Client: A tyrosine on one of the target's helices lies against the binder's first helix, meeting several side chains at once. The target is glutathione-specific gamma-glutamylcyclotransferase, and the design is a 66-residue minibinder.

Target sequence: MTELWVFGYGSLMWRPGFPHDMQTPGLLRGAHRALCVYSVVHRGTHEQPGLVLGLDRGGACRGVAFRVSKGAEEATVAYLRDREQVTEVYREAYRPVRLLDGSGRTVRALTFLANPSHAQYAGRLSLDEQLRIVRTCCGEAGDNVEYVLNTVRHLEEEGVHDVGLAHLATHLRRNA

Starting binder: MSEEEAREFLLNILMAKIKKFGKKNPELTFEEYKKIAKKTLEKNGITDLPDLSELMKQKMEDLEDI

Backbone model:
Amino acid sequence: MTELWVFGYGSLMWRPGFPHDMQTPGLLRGAHRALCVYSVVHRGTHEQPGLVLGLDRGGACRGVAFRVSKGAEEATVAYLRDREQVTEVYREAYRPVRLLDGSGRTVRALTFLANPSHAQYAGRLSLDEQLRIVRTCCGEAGDNVEYVLNTVRHLEEEGVHDVGLAHLATHLRRNA
Amino acid sequence: MSEEEAREFLLNILMAKIKKFGKKNPELTFEEYKKIAKKTLEKNGITDLPDLSELMKQKMEDLEDI
Repeated sequence: MTELWVFGYGSLMWRPGFPHDMQTPGLLRGAHRALCVYSVVHRGTHEQPGLVLGLDRGGACRGVAFRVSKGAEEATVAYLRDREQVTEVYREAYRPVRLLDGSGRTVRALTFLANPSHAQYAGRLSLDEQLRIVRTCCGEAGDNVEYVLNTVRHLEEEGVHDVGLAHLATHLRRNA
Repeated sequence: MSEEEAREFLLNILMAKIKKFGKKNPELTFEEYKKIAKKTLEKNGITDLPDLSELMKQKMEDLEDI
């Protein structure tokens, strides 16, 4: 029976929502965390979309690897699909994740990558473009600024310093 | 897995399905969503929720990314 591992790079890191019997920091190579996905309902509107996280091609990402509790594997995959695949802006994938627990282990972990062919994929936005969008957009879940600042706070509480997001947050705080 | 953990996971599963349904049906009002959510939860044995409206708003916020 093969273990199921899940890699979280955003809210899943602090709110996985599925049973797990291990969690440890992990490194995923070949993709990085970025505000590369448009939000058209929760943090923006169709007329003025906001930005939310995705895993974009290139670089590396520090996140959390979770080992799903035995017996919950199929239900967890289904849960994550429902959680993440509503518009198919994310693409389901199993990727190598190096566990940063001293074991030297690499596991194949389920994660969700941004789909560059999807209309909600924002691409590689400059700092100025990100600031313009994040400062002005609001959706049903609240201000896009609040999403970004809360995300940076949670990442730091998890021991993850995301240089790009931290840099953006610094500028957002200057105009508060 | 404890009985509490299993119930919490079932709730998370159902709320993810409700969110997906709502995004596929953007014309529905919040009250219509709540009615559908209540039926879905009851069908799966979850009947004693203290404030469904608040739960739905909170759970929808938590499902923005991975």

Consultant: That is target Y79, touched by binder F9, N12 and A16. The binder's third helix meets target R15, H42 and R83, and its tail lies against target Y9 through L12. Every structure and effect on binding here is a presumably sensible estimate from a structure prediction model, not a measurement. Each mutant is compared with the parent, the best design so far.

Client: What happens with I to F at position 13 and D to W at position 62?

Consultant: Predicted affinity is far lower. F13 rests against target A75 and Y79, which isoleucine only grazes. W62 still touches target R15 but loses aspartate's salt bridge to it and the backbone hydrogen bond to R83. Binder K17 also loses its bridge to target D82. Neither substitution can be blamed alone.

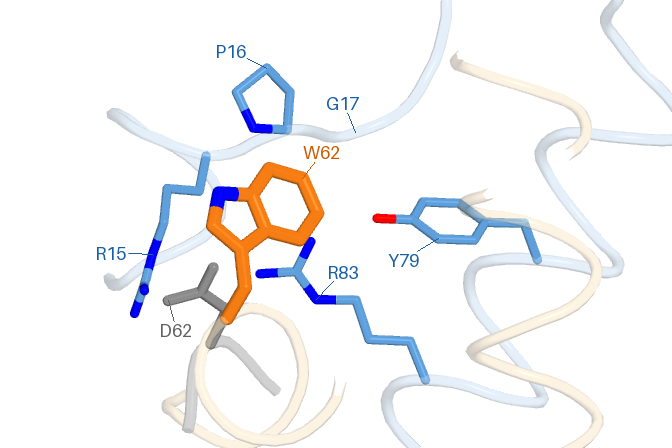
D to W at position 62, with the old side chain gray, the new one orange, and target residues including R15, Y79 and R83 blue. The close-ups each come from a single predicted structure, whose polar contacts are dashed; the description keeps to bonds found in a majority of the models.

Client: And D to H at position 65 with I to F at position 66?

Consultant: It ranks about level, so the parent stays. H65 trades aspartate's side-chain hydrogen bonds with target S11 and Y147 for bonds with E84 and Y90. F66 keeps isoleucine's packing partners and adds target L80 and Y90. The tail seems adaptable.

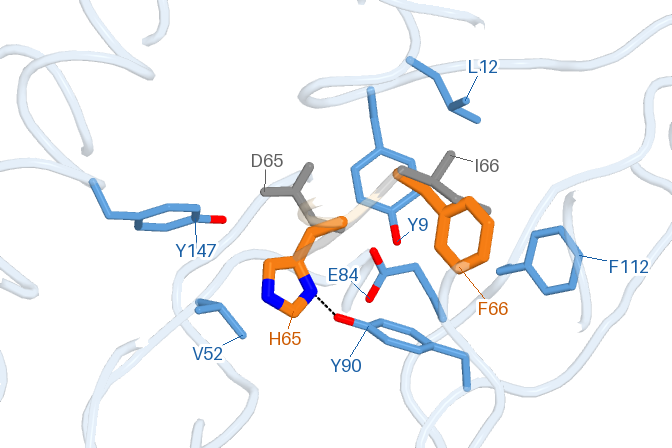
D to H at position 65 and I to F at position 66, near target L12, E84, Y90 and Y147.

Client: What about K to T at position 20 with D to A at position 62?

Consultant: Predicted binding is essentially unchanged. The salt bridges from these positions to target D82 and R15 disappear, while T20 hydrogen-bonds to the backbone of D82, and binder K19 to that of target R83. The new bonds may compensate.

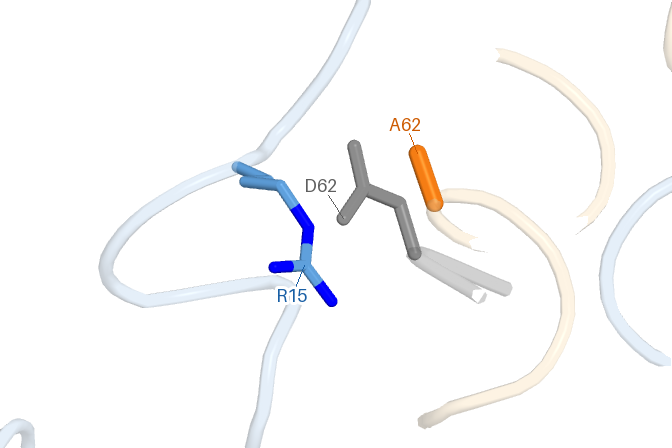
D to A at position 62, beside target R15.

Client: K to L at position 19, plus L to A at position 63?

Consultant: This mutant is predicted to bind better and becomes the parent. K19 only brushes target H42 and R83, and L19 has no lasting contact. A63 largely withdraws from target R83, while binder Q58 gains contact with target R15, and binder D65 with target G10. Less bulk may let the third helix settle, though either substitution could be responsible.

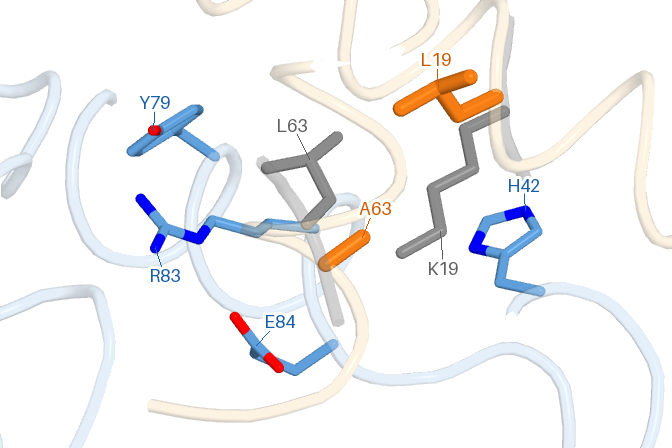
K to L at position 19 and L to A at position 63, with target H42, Y79, R83 and E84.

Client: How does F to Y at position 9 fare?

Consultant: It brings a large predicted loss. Phenylalanine nestles among target F18, P19, A75, T76 and Y79, whereas tyrosine keeps only F18 and P19. The added hydroxyl probably fits poorly in this mostly nonpolar patch.

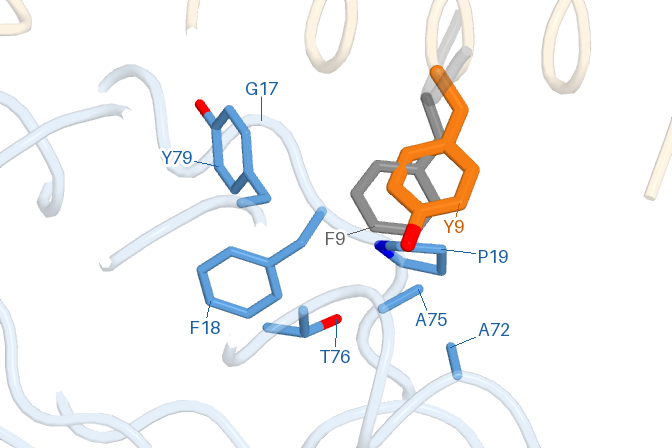
F to Y at position 9, among target F18, P19, A75, T76 and Y79.

Client: And F to L at position 9?

Consultant: That ranks lower. Leucine holds target F18 and P19 but loses A75, T76 and Y79. Although hydrophobic, it seems too small to span the patch as the ring does.

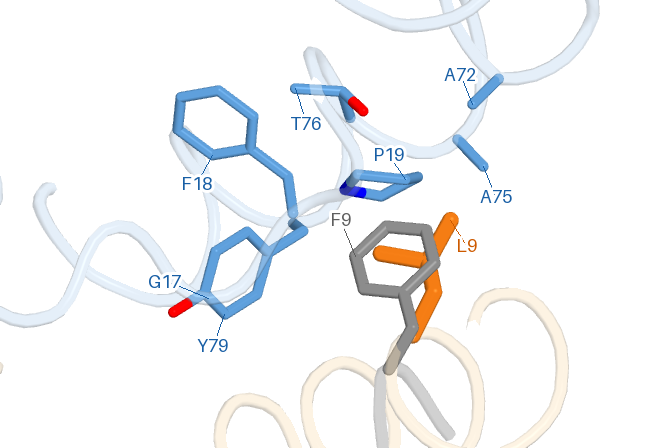
F to L at position 9, facing target F18, P19, A75, T76 and Y79.

Client: What does Y to L at position 33 do?

Consultant: It gives a predicted gain and is carried forward. Neither residue, on the binder's second helix, keeps contact with the target. Elsewhere, binder A63 settles against target R83, and binder E64 exchanges a hydrogen bond to target S39 for a salt bridge with R43 and contact with Y147. The effect is presumably indirect, perhaps through how the binder's helices fit together.

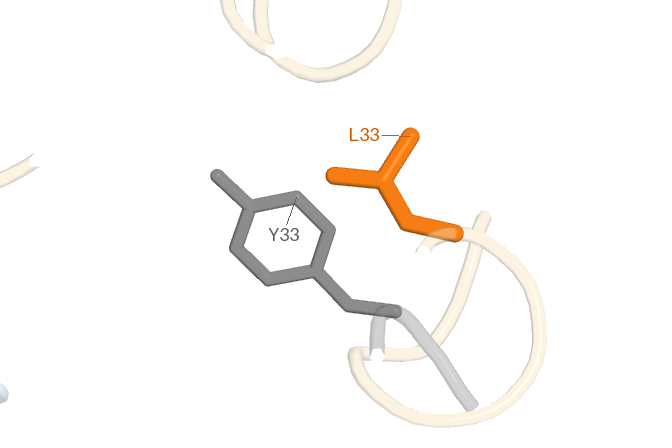
Y to L at position 33, with no target residue close enough to draw.

Client: A to N at position 16?

Consultant: The mutant is predicted to bind far worse. Asparagine keeps alanine's contacts with target Y79, D82 and R83, even adding a hydrogen bond to the Y79 backbone. However, binder K20 sits less closely against D82, and binder E64 loses its bridge to target R43. A larger, polar group may crowd this close approach.

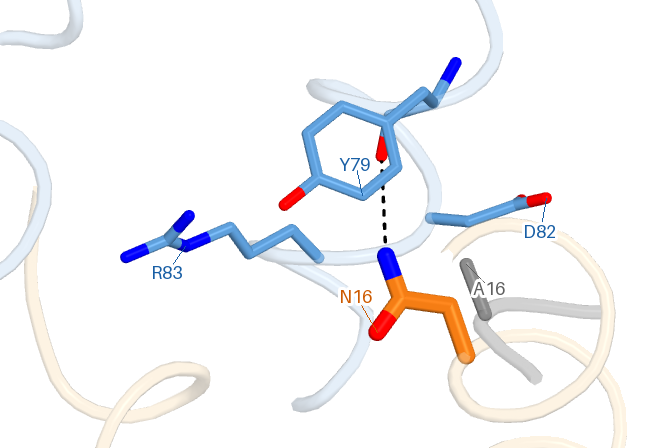
A to N at position 16, against target Y79, D82 and R83.

Client: Suppose A to P at position 16 comes with I to L at position 66?

Consultant: Predicted affinity is lower. P16 has alanine's neighbours, and L66 adds target R83 and backbone hydrogen bonds, but binder K20 loses its hold on target D82 and V86. Proline may distort the first helix, though the pairing leaves that uncertain.

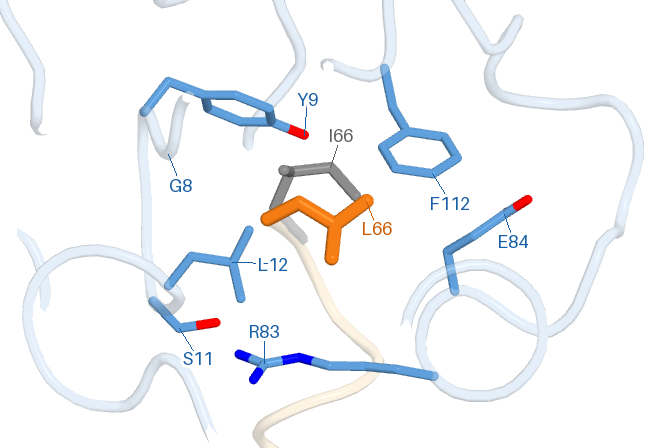
I to L at position 66, among target Y9, L12, R83, E84 and F112.

Client: What about F to N at position 9?

Consultant: It ranks far lower. Of the ring's target partners, only P19 remains. A small polar amide is probably a poor cover for this hydrophobic surface.

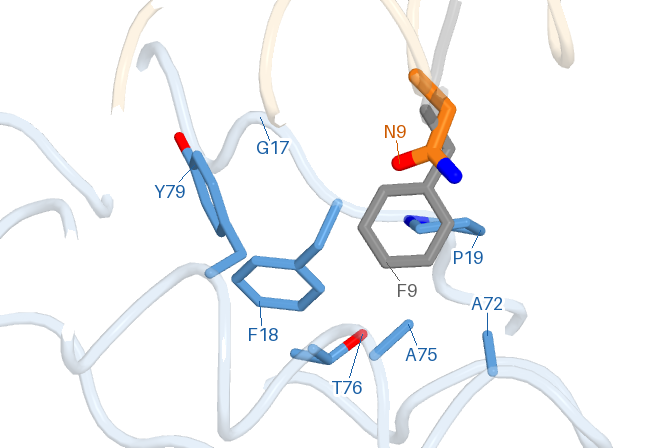
F to N at position 9, with target F18, P19, A75, T76 and Y79.

Client: D to N at position 65, together with I to F at position 66?

Consultant: Predicted affinity hardly moves, and the parent is kept. N65 still bonds to target S11 and swaps a hydrogen bond with Y147 for one with T151. F66 adds target Y90, while binder D62 and A63 loosen from target R83. Gains and losses may cancel.

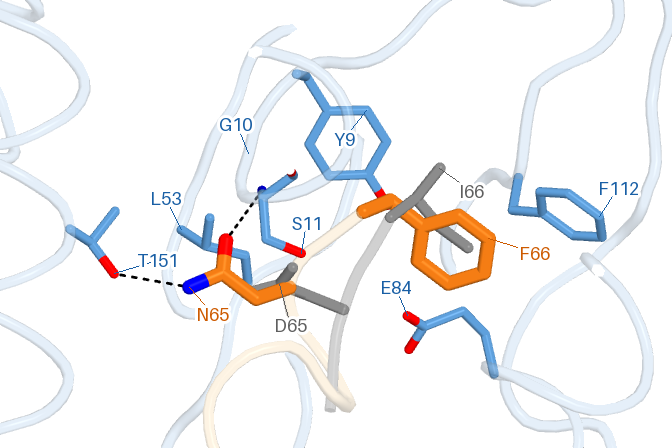
D to N at position 65 and I to F at position 66, near target Y9, S11, F112 and T151.

Client: And A to V at position 16 with D to W at position 62?

Consultant: Together they are predicted to bind worse. V16 meets the same target residues as alanine, and W62 keeps its backbone bonds but cannot form the salt bridge with target R15. Binder Q58 also leaves R15. Valine's branching, tryptophan's bulk or the missing charge could each contribute.

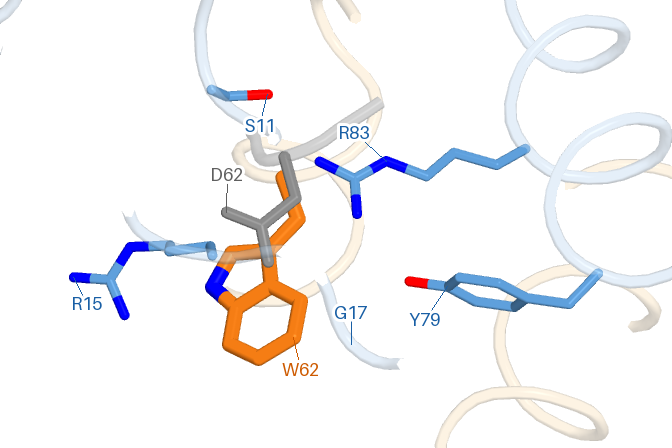
D to W at position 62, near target S11, R15, Y79 and R83.

Client: How about D to N at position 62 and A to G at position 63?

Consultant: The result is a predicted loss. N62 retains the backbone bonds to target S11 and R83 without the R15 bridge, and G63 only skims R83. Binder E64 loses its target R43 bridge and Y147 contact. Glycine may loosen the helix, but its share cannot be separated.

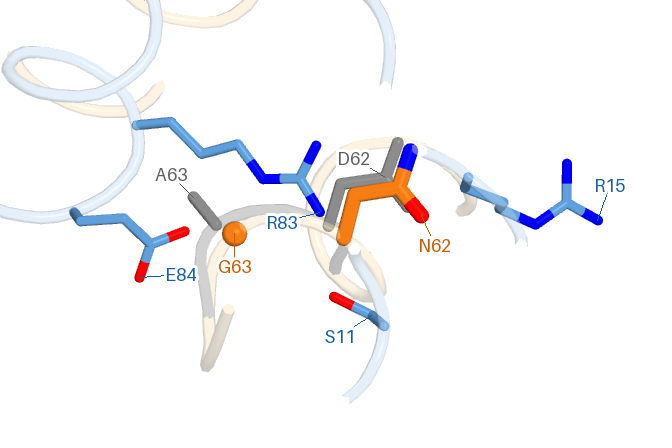
D to N at position 62 and A to G at position 63, with target S11, R15, R83 and E84.

Client: A to L at position 63, with D to N at position 65?

Consultant: This pair ranks lower. L63 reaches beyond target R83 to H42 and V86, while N65 keeps a hydrogen bond to target Y147 but loses the side-chain bonds to S11. Binder D62 loses its bond to R83, and binder E64 its bridge to target R43. Leucine may win its contacts by displacing its neighbours.

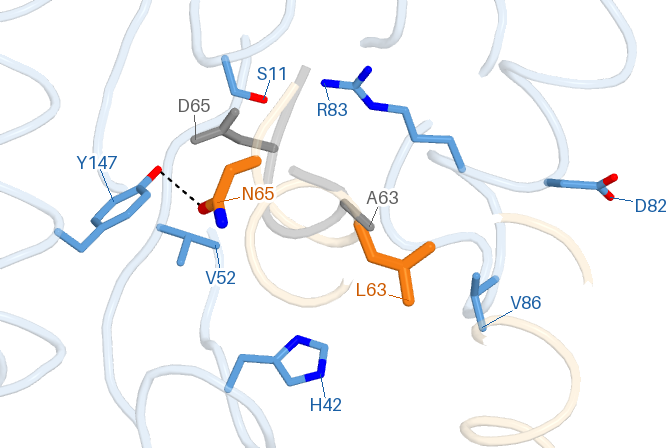
A to L at position 63 and D to N at position 65, among target S11, H42, R83, V86 and Y147.

Client: What comes of D to Q at position 62?

Consultant: Predicted affinity drops. Glutamine preserves the backbone bonds and still touches target R15, but the salt bridge goes, as do binder E64's bridge to target R43 and contact with Y147. Aspartate may help position this whole stretch in the current parent.

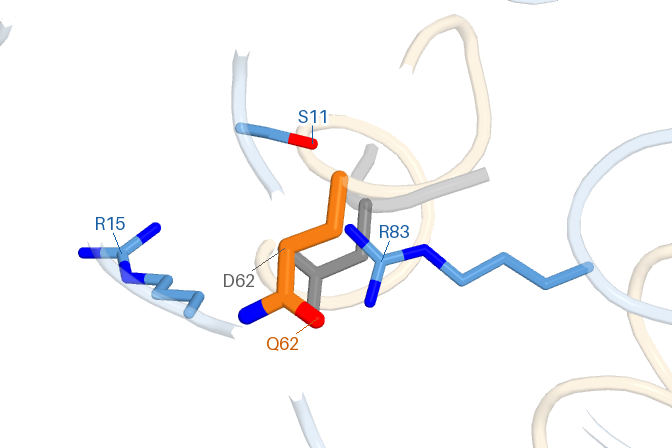
D to Q at position 62, beside target S11, R15 and R83.

Client: And Q to E at position 58 with A to L at position 63?

Consultant: The combination is predicted to bind worse. Despite its negative charge, E58 scarcely reaches target R15, which glutamine lies against. L63 adds target H42, but binder M60 loses that contact. Suspicion again falls on leucine's bulk, though it is not isolated here.

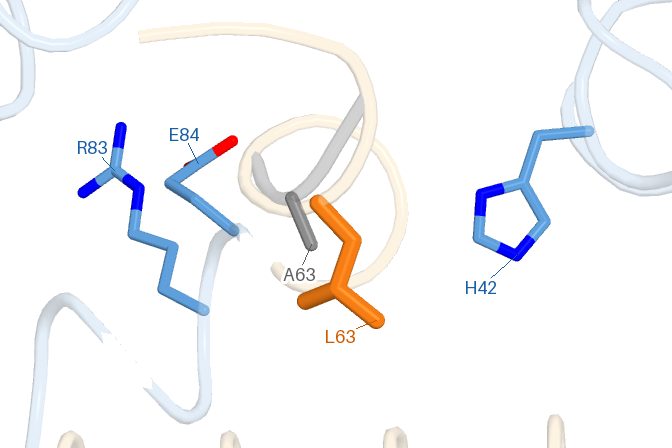
A to L at position 63, near target H42, R83 and E84.

Client: M to N at position 60?

Consultant: It ranks about the same and is not adopted. Methionine leans on target H42 and asparagine hardly meets it, suggesting that this contact contributes little.

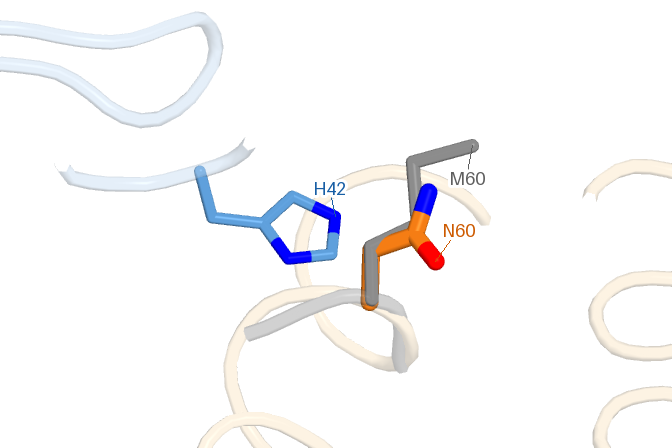
M to N at position 60, beside target H42.

Client: What about D to T at position 62?

Consultant: That is a predicted loss. Threonine touches target S11 and R15 but lacks the R15 salt bridge and the backbone bond to R83. Binder E64 again loses its bridge to target R43. The starting design lacks that E64 bridge anyway, which might help explain why it tolerates A62 alongside T20.

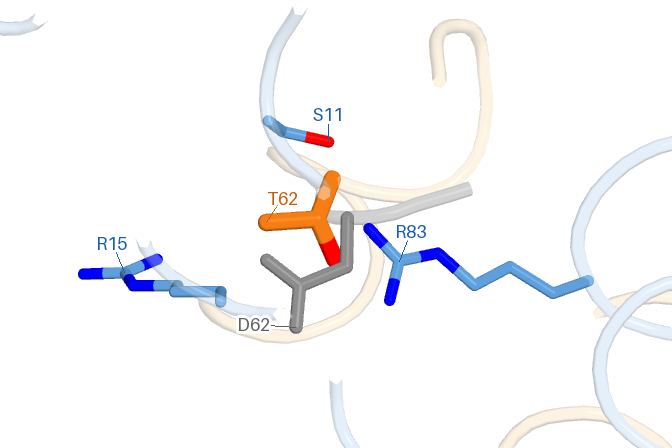
D to T at position 62, with target S11, R15 and R83.

Client: Which design comes out best overall?

Consultant: The one carrying K to L at position 19, Y to L at position 33 and L to A at position 63. It is predicted to bind far better than the start, with a confidently modelled interface.

Final binder: MSEEEAREFLLNILMAKILKFGKKNPELTFEELKKIAKKTLEKNGITDLPDLSELMKQKMEDAEDI

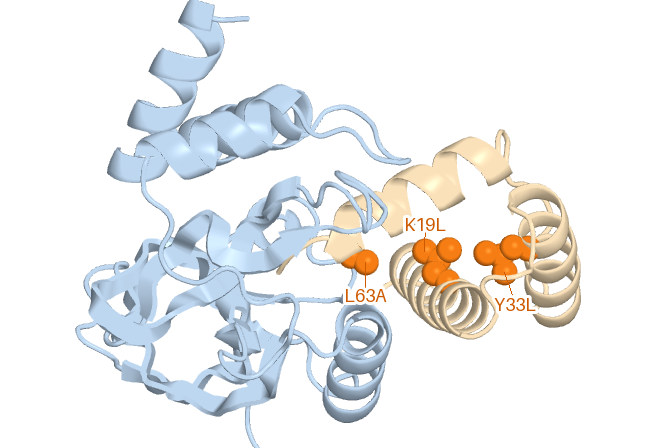
The final complex, with the target pale blue, the binder pale orange and side chains that differ from the start as orange spheres.

Client: So what does this target want from a binder?

Consultant: On the first helix, the predictions favor phenylalanine at position 9, spanning the patch around target F18, P19 and Y79, and a small alanine at position 16. Binder K17 and K20 supply positive charge opposite target D82, though K20 appears replaceable in one pairing.

On the third helix, they favor aspartate at position 62 facing target R15, in a pose that also lets binder E64 pair with target R43. Alanine looks preferable at position 63, although that evidence comes only from paired substitutions. The tail needs its backbone near target S11 and L12, it seems, and accepts several polar residues at position 65 beside a bulky hydrophobic one at 66. Away from the interface, leucine is favored over tyrosine at position 33.

The predictions argue against tyrosine, leucine or asparagine at position 9, asparagine at 16, and glutamine or threonine at 62. More tentatively, they also disfavor proline or valine at 16 and glycine or leucine at 63.